The site on this YlxR domain-containing protein poses a mixed chemical problem. Its largely helical surface sets acidic side chains among proline, methionine, leucine and other nonpolar residues, so a binder has to cover a greasy patch while accommodating carboxylates that are costly to take out of water. The binder here is an antibody Fv, with its heavy chain (HC) and light chain (LC) each numbered sequentially. All structures and effects on binding come from computation rather than experiment.

Target sequence: MRTCVGCRQCRPAAELVRLVADTGVNPPVVVIDHRKTMSGRGAWLHPDPECLGLAVQRKAFVRAFRIGGLTVDSDLLMREIESVATQRGRHKPATEEQVAEDMSTP

Starting design: VH: QVQLVQSGAEVKKPGSSVKVSCKASGGSFNINFMSWVRQAPGQGLEYLGWILPLLDYAKYNEKFKGRVTITADKSTSTAYMELSSLRSEDTAVYYCARRASPYSDDGAFDYWGQGTMVTVSS VL: DVVMTQSPLSLPVTLGQPASISCRSSQSLVYDGGNTTLYWFQQRPGQSPRRLIYKASNRDSGVPDRFSGSGSGTDFTLKISRVEAEDVGVYYCMQWNFFSLTFGQGTKLEIK

Structure prediction before any mutation:
């Protein structure tokens, strides 16, 4: 369970994307951690335009990462969360496979 | 309760532009995206695009990219859809629609405007 | 893009009889976390569309219980258990993936 920094709802992590600060560039920039393997503080967000908007309005990434000079490119992030949302609709859902396996094992 | 009230019917000549307004009352305007949908006479519903007023970020159906512009005025809680280079096949009723709150269990598009008839004729 | 296909496109029904409308998507509409992004709308003559069913099977407030939605994955059904005169209109399924939306072609329900 993780809290979306946009809508503030607590949801399973599978419903959310993880964002981190990429300090390997100057200035540092907020990026999506697609594999959830990047080090550092994470923020969690629904891949939803309204949740991104709320997170930007509240300066949620600046507060979460505590990094000076951090850049939040909302246009870039919007396109990247759209890519996540679109890909989820094109793949077999993991929950569909999990439900089938659960039905076959006690 | 959210209400969406649209501007009145318009008659336009081919090649001109039309700008339809959608004023929201009740509830929040800035944090909810507003979608635009049209319906030609006797035809089905067709998605045009949406705007998120808070970020002034709009996304368009590729079919209409280059001819449609969607904007918002946060001070008046009003969204606008402008369609340029009008053709006779653009004759349709134009609707604005939105969902309730972000991540609502209710899902999408429970609020619709009354529709605006745009007639394109010589 | 997700394609939504409705069947039938025209549905004449005798008053008091059941009606069934099919909607098929080109991709699964069940996302991680179990959410189904399928919606049903009714458009009566001369009116704006009205939402009937959200998330495949949940009836909106004020919608009569003779309407029901079912299905998952790619195949969905709207049923009317006993058609009444006020049910005349066009019915649309819709999917929404947070960034774009797609309507089915519509099913015109008529009393024969």
């Amino acid at each position: 369970m993780r809290t979306c920094v946009g809508c503030r709802q607590c949801r399973p992590a599978a419903e959310l994307v993880r964002l981190v600060a990429d300090t390997g560039v100057n200035p540092p920039v907020v990026v999506i951690d697609h594999r959830k393997t990047m080090s550092g503080r994470g923020a969690w967000l629904h891949p939803d335009p309204e949740c991104l908007g709320l997170a930007v309005q509240r300066k949620a990434f600046v507060r979460a990462f505590r990094i000076g000079g951090l850049t939040v490119d909302s246009d870039l992030l919007m396109r990247e969360i759209e890519s996540v949302a679109t890909q989820r609709g094109r793949h077999k859902p993991a929950t569909e496979e999990q439900v089938a396996e659960d039905m076959s094992t006690p | 309760q959210v209400q969406l009230v649209q501007s009145g019917a318009e008659v336009k000549k081919p090649g001109s532009s039309v700008k339809v307004s959608c004023k929201a009352s009740g509830g929040s305007f800035n944090i909810n995206f507003m979608s635009w949908v049209r319906q030609a006479p006797g035809q089905g519903l067709e998605y045009l695009g949406w705007i998120l007023p808070l970020l002034d970020y709009a996304k368009y159906n590729e079919k209409f990219k280059g001819r449609v512009t969607i904007t918002a005025d946060k001070s008046t809680s009003t969204a606008y859809m402008e369609l340029s280079s009008l053709r006779s096949e653009d004759t349709a009723v134009y609707y604005c629609a939105r969902r309730a709150s972000p991540y609502s269990d209710d899902g999408a598009f429970d609020y619709w405007g009354q529709g605006t008839m745009v007639t394109v004729s010589s | 893009d997700v394609v939504m296909t409705q069947s039938p496109l025209s549905l004449p029904v005798t008053l008091g009889q059941p009606a069934s409308i099919s909607c098929r998507s080109s991709q699964s509409l069940v996302y991680d976390g179990g959410n189904t992004t399928l919606y049903w709308f009714q458009q009566r003559p001369g009116q704006s569309p009205r939402r009937l069913i959200y998330k495949a099977s949940n009836r909106d407030s004020g919608v009569p219980d003779r309407f029901s939605g079912s299905g998952s994955g790619t195949d969905f059904t709207l049923k009317i258990s006993r058609v009444e005169a006020e049910d005349v209109g066009v019915y649309y399924c819709m999917q929404w993936n947070f960034f774009s939306l797609t309507f089915g072609q519509g099913t015109k329900l008529e009393i024969k």

Each trial alters the best design so far, called the template, and is compared with it.

## Trial 1: HC R99H

HC Arg99, in CDR-H3, forms salt bridges with target Asp48 and Glu50. Engineered into the template, the R99H substitution is predicted to loosen binding. Histidine makes no steady contact, the pose shifts, and HC Asn32 and Phe33 lose their hydrogen bonds to target Glu50. The cost may reflect this wider disturbance rather than the missing charge alone. The template is retained.

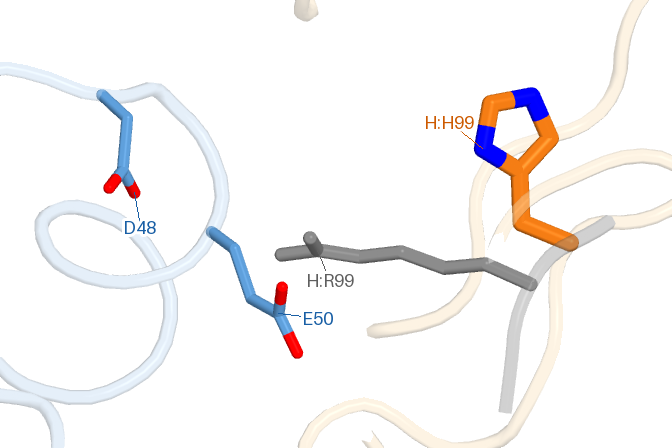
HC R99H beside target Asp48 and Glu50, with the old side chain gray, the new one orange and target residues blue. Dashes in these pictures mark polar contacts in a single prediction; some don't hold up in repeat predictions, and the text doesn't count them.

## Trial 2: LC F98N/F99M

In CDR-L3, LC Phe98 rests against target Asp48, and LC Phe99 against target Pro49, Met78, Ile81, Glu82 and Ala85. The F98N/F99M pair severely compromises predicted affinity and is dropped. The complex cannot be modelled reliably, so the new contacts are unknown. Loss of aromatic surface is a plausible cause, but neither substitution can be singled out.

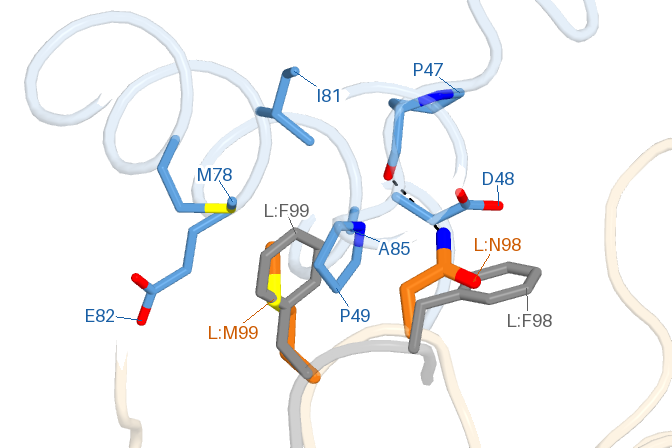
LC F98N/F99M with target Asp48, Pro49, Met78, Ile81, Glu82 and Ala85.

## Trial 3: HC Y103R

HC Tyr103, in CDR-H3, only grazes target Cys7 and Gln9. The binder bearing Y103R is predicted to stick to the target better than the template. Arginine forms a salt bridge with target Asp48, a hydrogen bond to His46 and a backbone hydrogen bond with Gln9, and lies against Cys7 and Cys51. In this pose, its reach and charge probably engage a polar patch that tyrosine left largely unused. Y103R is carried forward.

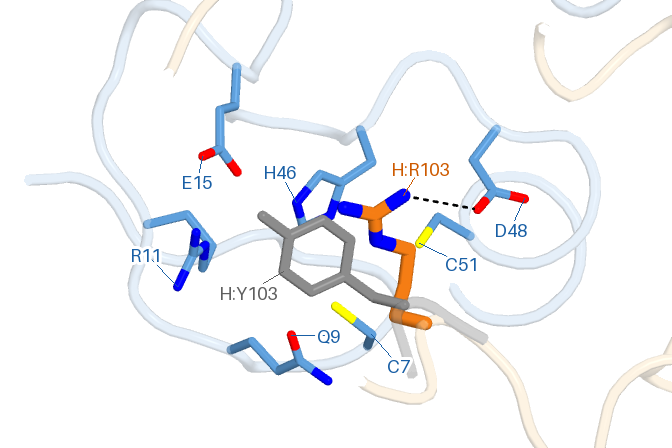
HC Y103R with target Cys7, Gln9, His46, Asp48 and Cys51.

## Trial 4: HC L54V

HC Leu54, in CDR-H2, contacts target Gly53 and Gln57. In the L54V variant, the binder's modelled hold on the target is stronger. Valine keeps the same partners, but the pose shifts: HC Ile31 reaches target Gln57, HC Phe33 meets target Pro49, and HC Leu55 meets target Met78. HC Asn32 and Phe33 give up their hydrogen bonds to target Glu50. The shorter side chain may let its neighbours settle closely enough to outweigh that loss. This variant becomes the template.

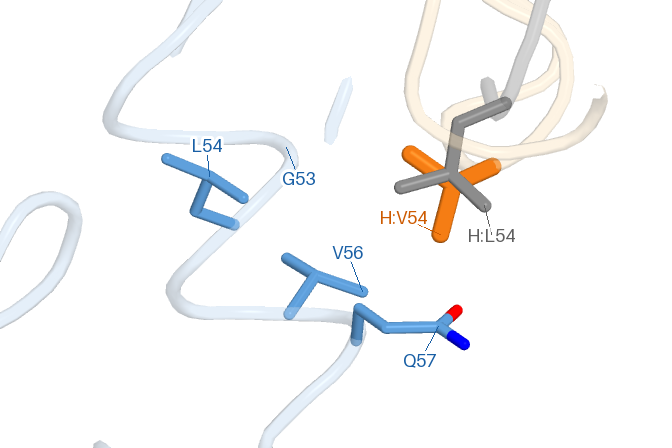
HC L54V with target Gly53, Leu54, Val56 and Gln57.

## Trial 5: LC F98G

LC Phe98 now lies across target Asp48, Pro49 and Glu50. Carrying F98G, the binder is expected to attach with about equal firmness, and the template stands. Glycine retains only a faint contact with target Pro49. The ring thus appears dispensable here, which suggests that LC Phe99 was the more serious loss in trial 2.

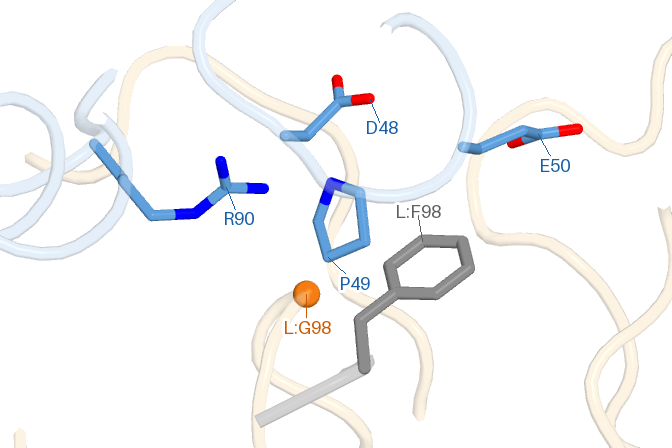
LC F98G with target Asp48, Pro49 and Glu50.

## Trial 6: LC G33Y

LC Gly33, in CDR-L1, just brushes target Glu15. Once G33Y is made, the computed interaction is essentially preserved. Tyrosine leans on target Glu15 and hydrogen-bonds to it, but such a bond may do little more than replace one with water. The substitution is not kept.

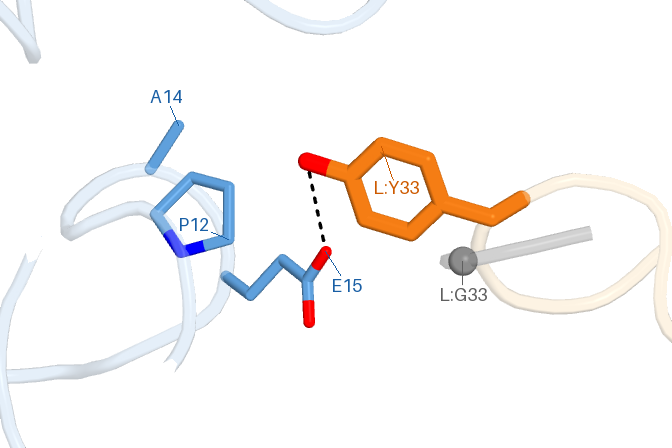
LC G33Y with target Pro12, Ala14 and Glu15.

## Trial 7: HC Y57L

HC Tyr57, in CDR-H2, covers target Asp75 and Met78. Introduced into the template, Y57L loosens predicted binding. Leucine touches the same residues, but neighbouring HC Leu55 loses contact with target Met78. The flat ring probably supports the fit around this methionine better than a branched side chain does, and tyrosine stays.

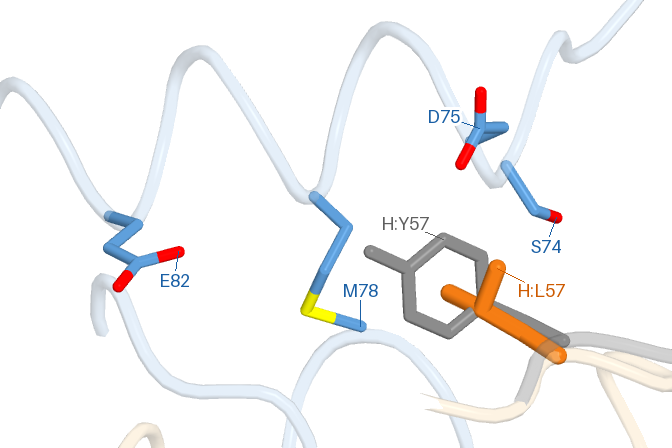
HC Y57L with target Ser74, Asp75, Met78 and Glu82.

## Trial 8: HC V54P/LC F99D

HC Val54 adjoins target Gly53 and Gln57, while LC Phe99 sits among target Pro49, Met78, Ile81, Glu82 and Ala85. The V54P/F99D combination greatly compromises computed affinity and is discarded. Proline keeps valine's partners, whereas aspartate loses the ring's contacts and brings a negative charge close to target Glu82. HC Ile31 also parts from target Gln57, and LC Phe98 from target Glu50. Repulsion and lost nonpolar burial at LC position 99 are the likeliest explanation, although proline may contribute.

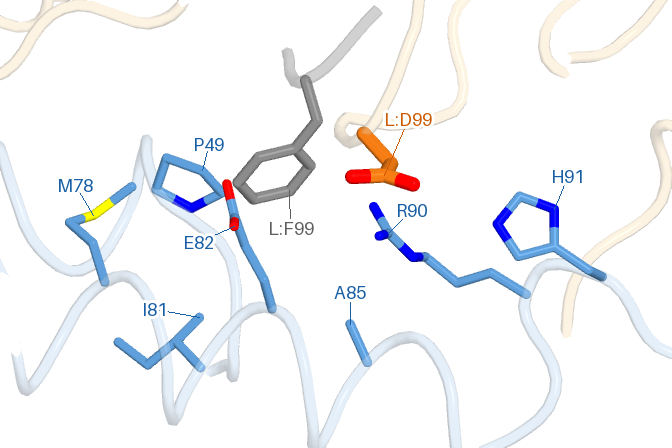
LC F99D with target Pro49, Met78, Ile81, Glu82 and Ala85.

## Trial 9: LC Y31D

LC Tyr31, in CDR-L1, has only a glancing contact with target Arg90. The binder bearing Y31D is predicted to stick about as well as the template, which is retained. Aspartate finds no lasting partner despite the nearby arginine, so this position probably contributes little with either side chain.

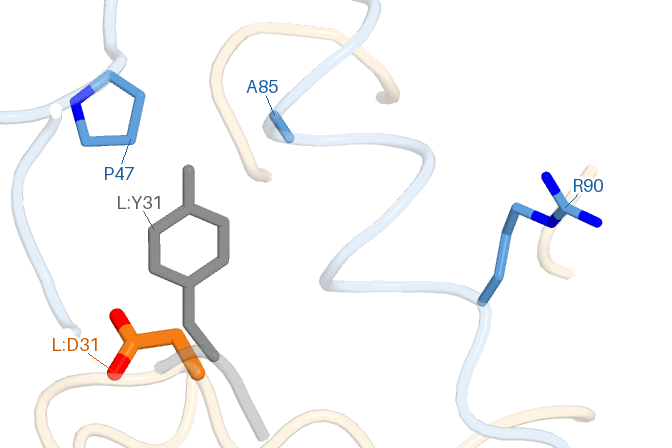
LC Y31D with target Pro47, Ala85 and Arg90.

## Trial 10: HC R103E

In the current template's model, HC Arg103 no longer holds the contacts seen in trial 3 and has no steady partner. In the R103E variant, the predicted hold on the target is about unchanged. Glutamate forms a salt bridge with target Arg58, while LC Phe98 loses contact with target Pro49 and Glu50. This loop position seems able to reach partners of either sign, which may explain why charge reversal is tolerated. Arginine remains in the template.

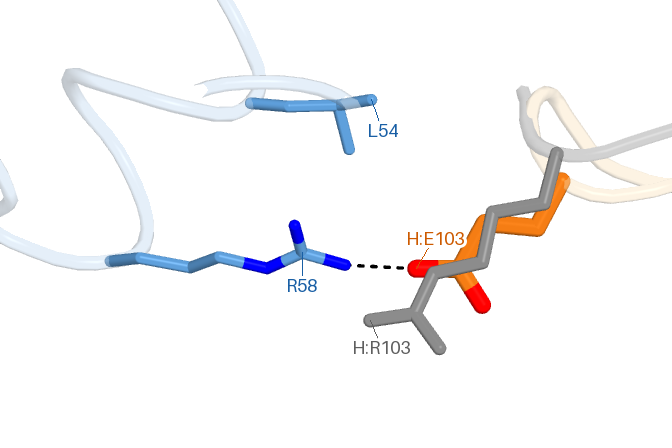
HC R103E with target Leu54 and Arg58.

## Trial 11: HC L55W

HC Leu55, in CDR-H2, nestles among target Leu52, Gly53, Val56, Ser74 and Met78. Carrying L55W, the binder is expected to attach far less firmly. Tryptophan meets the same residues, but the pose shifts, separating HC Val54 from target Gly53 and HC Ile31 from target Gln57. Hydrogen bonds to target Glu50 and Gln9 return without making up the deficit. The indole is probably too bulky to fit without displacing its neighbours, and leucine is kept.

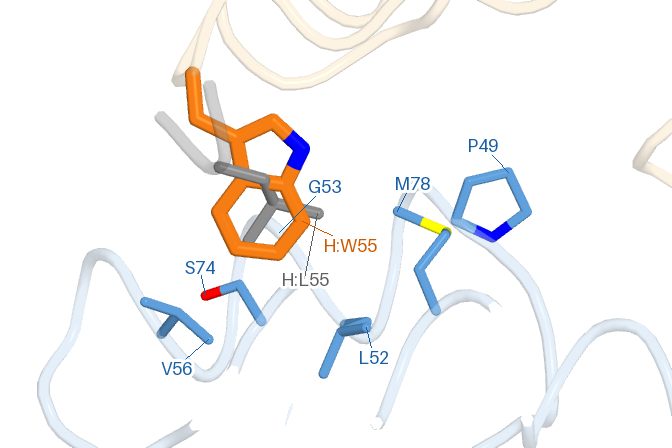
HC L55W with target Leu52, Gly53, Val56, Ser74 and Met78.

## Trial 12: HC R99L/LC V30L

HC Arg99 now forms a salt bridge with target Glu50, and LC Val30 scarcely reaches target Arg90. Once R99L/V30L is made, the modelled interaction is strengthened, and both substitutions enter the template. Neither leucine makes steady contact with the target, so the contacts do not explain the gain, and neither can be credited alone. The result does indicate that a positive charge at HC position 99 is unnecessary in this background, despite the setback with histidine.

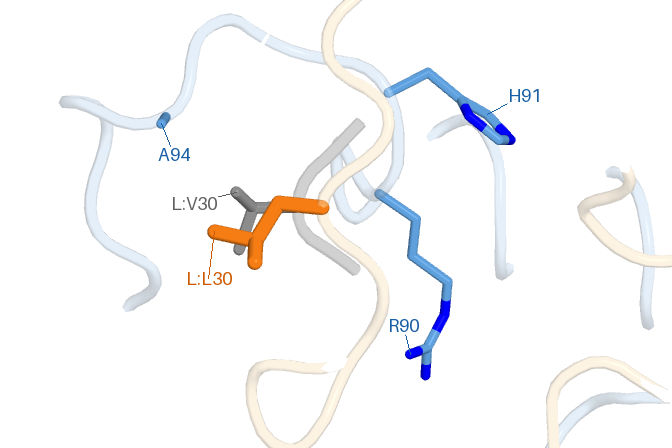
LC V30L with target Arg90, His91 and Ala94.

## Trial 13: LC L30Y

LC Leu30, in CDR-L1, has no stable partner on the target. Built into the template, L30Y is predicted to preserve binding at about the same level. Tyrosine reaches target Pro93, but this peripheral contact appears to add little, and leucine stays.

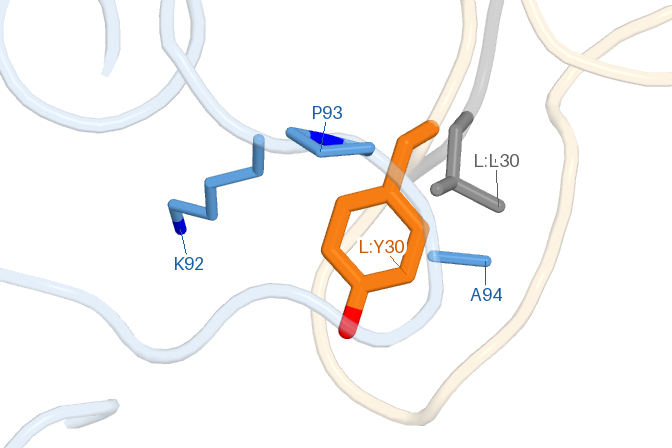
LC L30Y with target Lys92, Pro93 and Ala94.

## Trial 14: HC I31M/R103K

HC Ile31, in CDR-H1, touches target Gln57. HC Arg103, in this template, rests against target His46 and again pairs with Asp48. The I31M/R103K substitutions leave computed affinity roughly as it is. Methionine extends across target Gly53, Leu54 and Gln57, while lysine keeps the Asp48 salt bridge but loses His46. LC Asp32 also gains a salt bridge with target Lys92. The changes may be individually neutral or may offset each other, and neither is adopted.

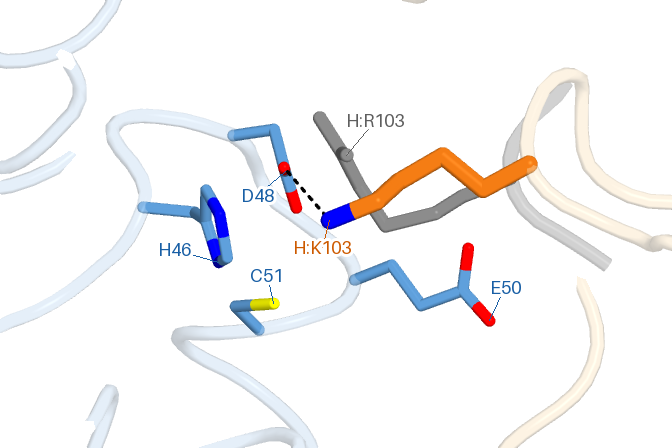
HC R103K with target His46, Asp48, Glu50 and Cys51.

## Trial 15: HC L55W/LC F98W

HC Leu55 occupies its niche among target Leu52, Gly53, Val56, Ser74 and Met78, now with a backbone hydrogen bond to Ser74. LC Phe98 spans target Asp48, Pro49 and Glu50. The binder bearing L55W/F98W is predicted to stick far worse than the template and is set aside. In a shifted pose, LC Trp98 hydrogen-bonds to target Glu50 and HC Tyr57 to target Asp75, but the bond to Ser74 disappears. HC Ile31, Leu52 and Val54 lose contact with target Gln57, Pro49 and Gly53, respectively. Since L55W alone was similarly damaging, its bulk is the probable cause.

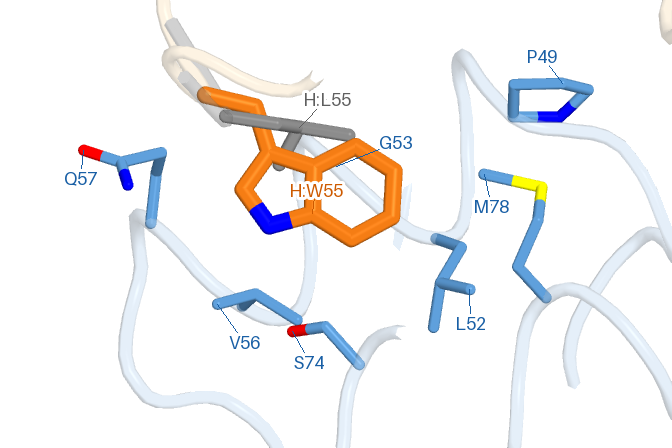
HC L55W with target Pro49, Leu52, Gly53, Val56, Ser74 and Met78, the old binder overlaid on the new pose.

## The resulting design and the demands of the site

The best design overall is the template from trial 12, carrying HC L54V/R99L/Y103R and LC V30L. It is predicted to bind far better than the starting design, and its interface is modelled with confidence.

Final design: VH: QVQLVQSGAEVKKPGSSVKVSCKASGGSFNINFMSWVRQAPGQGLEYLGWILPVLDYAKYNEKFKGRVTITADKSTSTAYMELSSLRSEDTAVYYCARLASPRSDDGAFDYWGQGTMVTVSS VL: DVVMTQSPLSLPVTLGQPASISCRSSQSLLYDGGNTTLYWFQQRPGQSPRRLIYKASNRDSGVPDRFSGSGSGTDFTLKISRVEAEDVGVYYCMQWNFFSLTFGQGTKLEIK

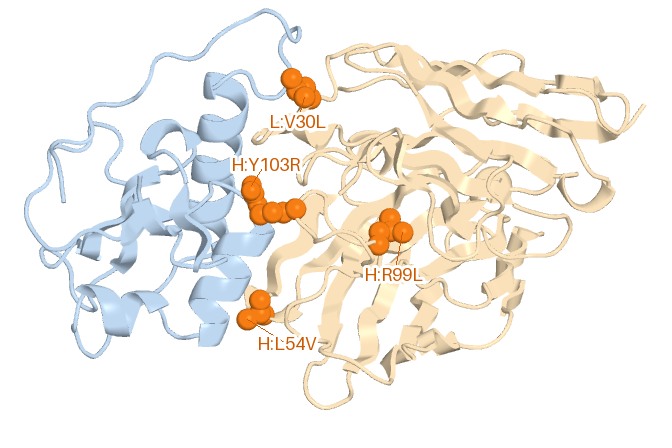
The final complex, with the target pale blue, the binder pale orange and side chains that differ from the start as orange spheres.

The predictions favor a closely fitted nonpolar core built from CDR-H2 and CDR-L3. They prefer compact valine at HC position 54 against target Gly53 and Gln57, leucine at HC position 55 between target Val56 and Met78, and tyrosine at HC position 57 over target Asp75 and Met78. Phenylalanine at LC position 99, against target Pro49, Ile81 and Ala85, also appears central, although it is varied only in paired substitutions. HC Phe33, Trp50 and Leu52 surround target Pro49, and HC Lys59 pairs with target Glu82, but these positions remain untested.

Around this core the predictions are more permissive. HC position 103 suits a long charged side chain, with arginine reaching target Asp48 and lysine or glutamate tolerated. HC position 99 accepts leucine, at least alongside LC Leu30, whereas histidine fares poorly in the starting design. LC position 98 can lose its ring, and added CDR-L1 contacts bring no clear gain. What the predictions chiefly disfavor is excess bulk at HC position 55, loss of the rings at HC position 57 or LC position 99, and an acidic side chain beside target Glu82.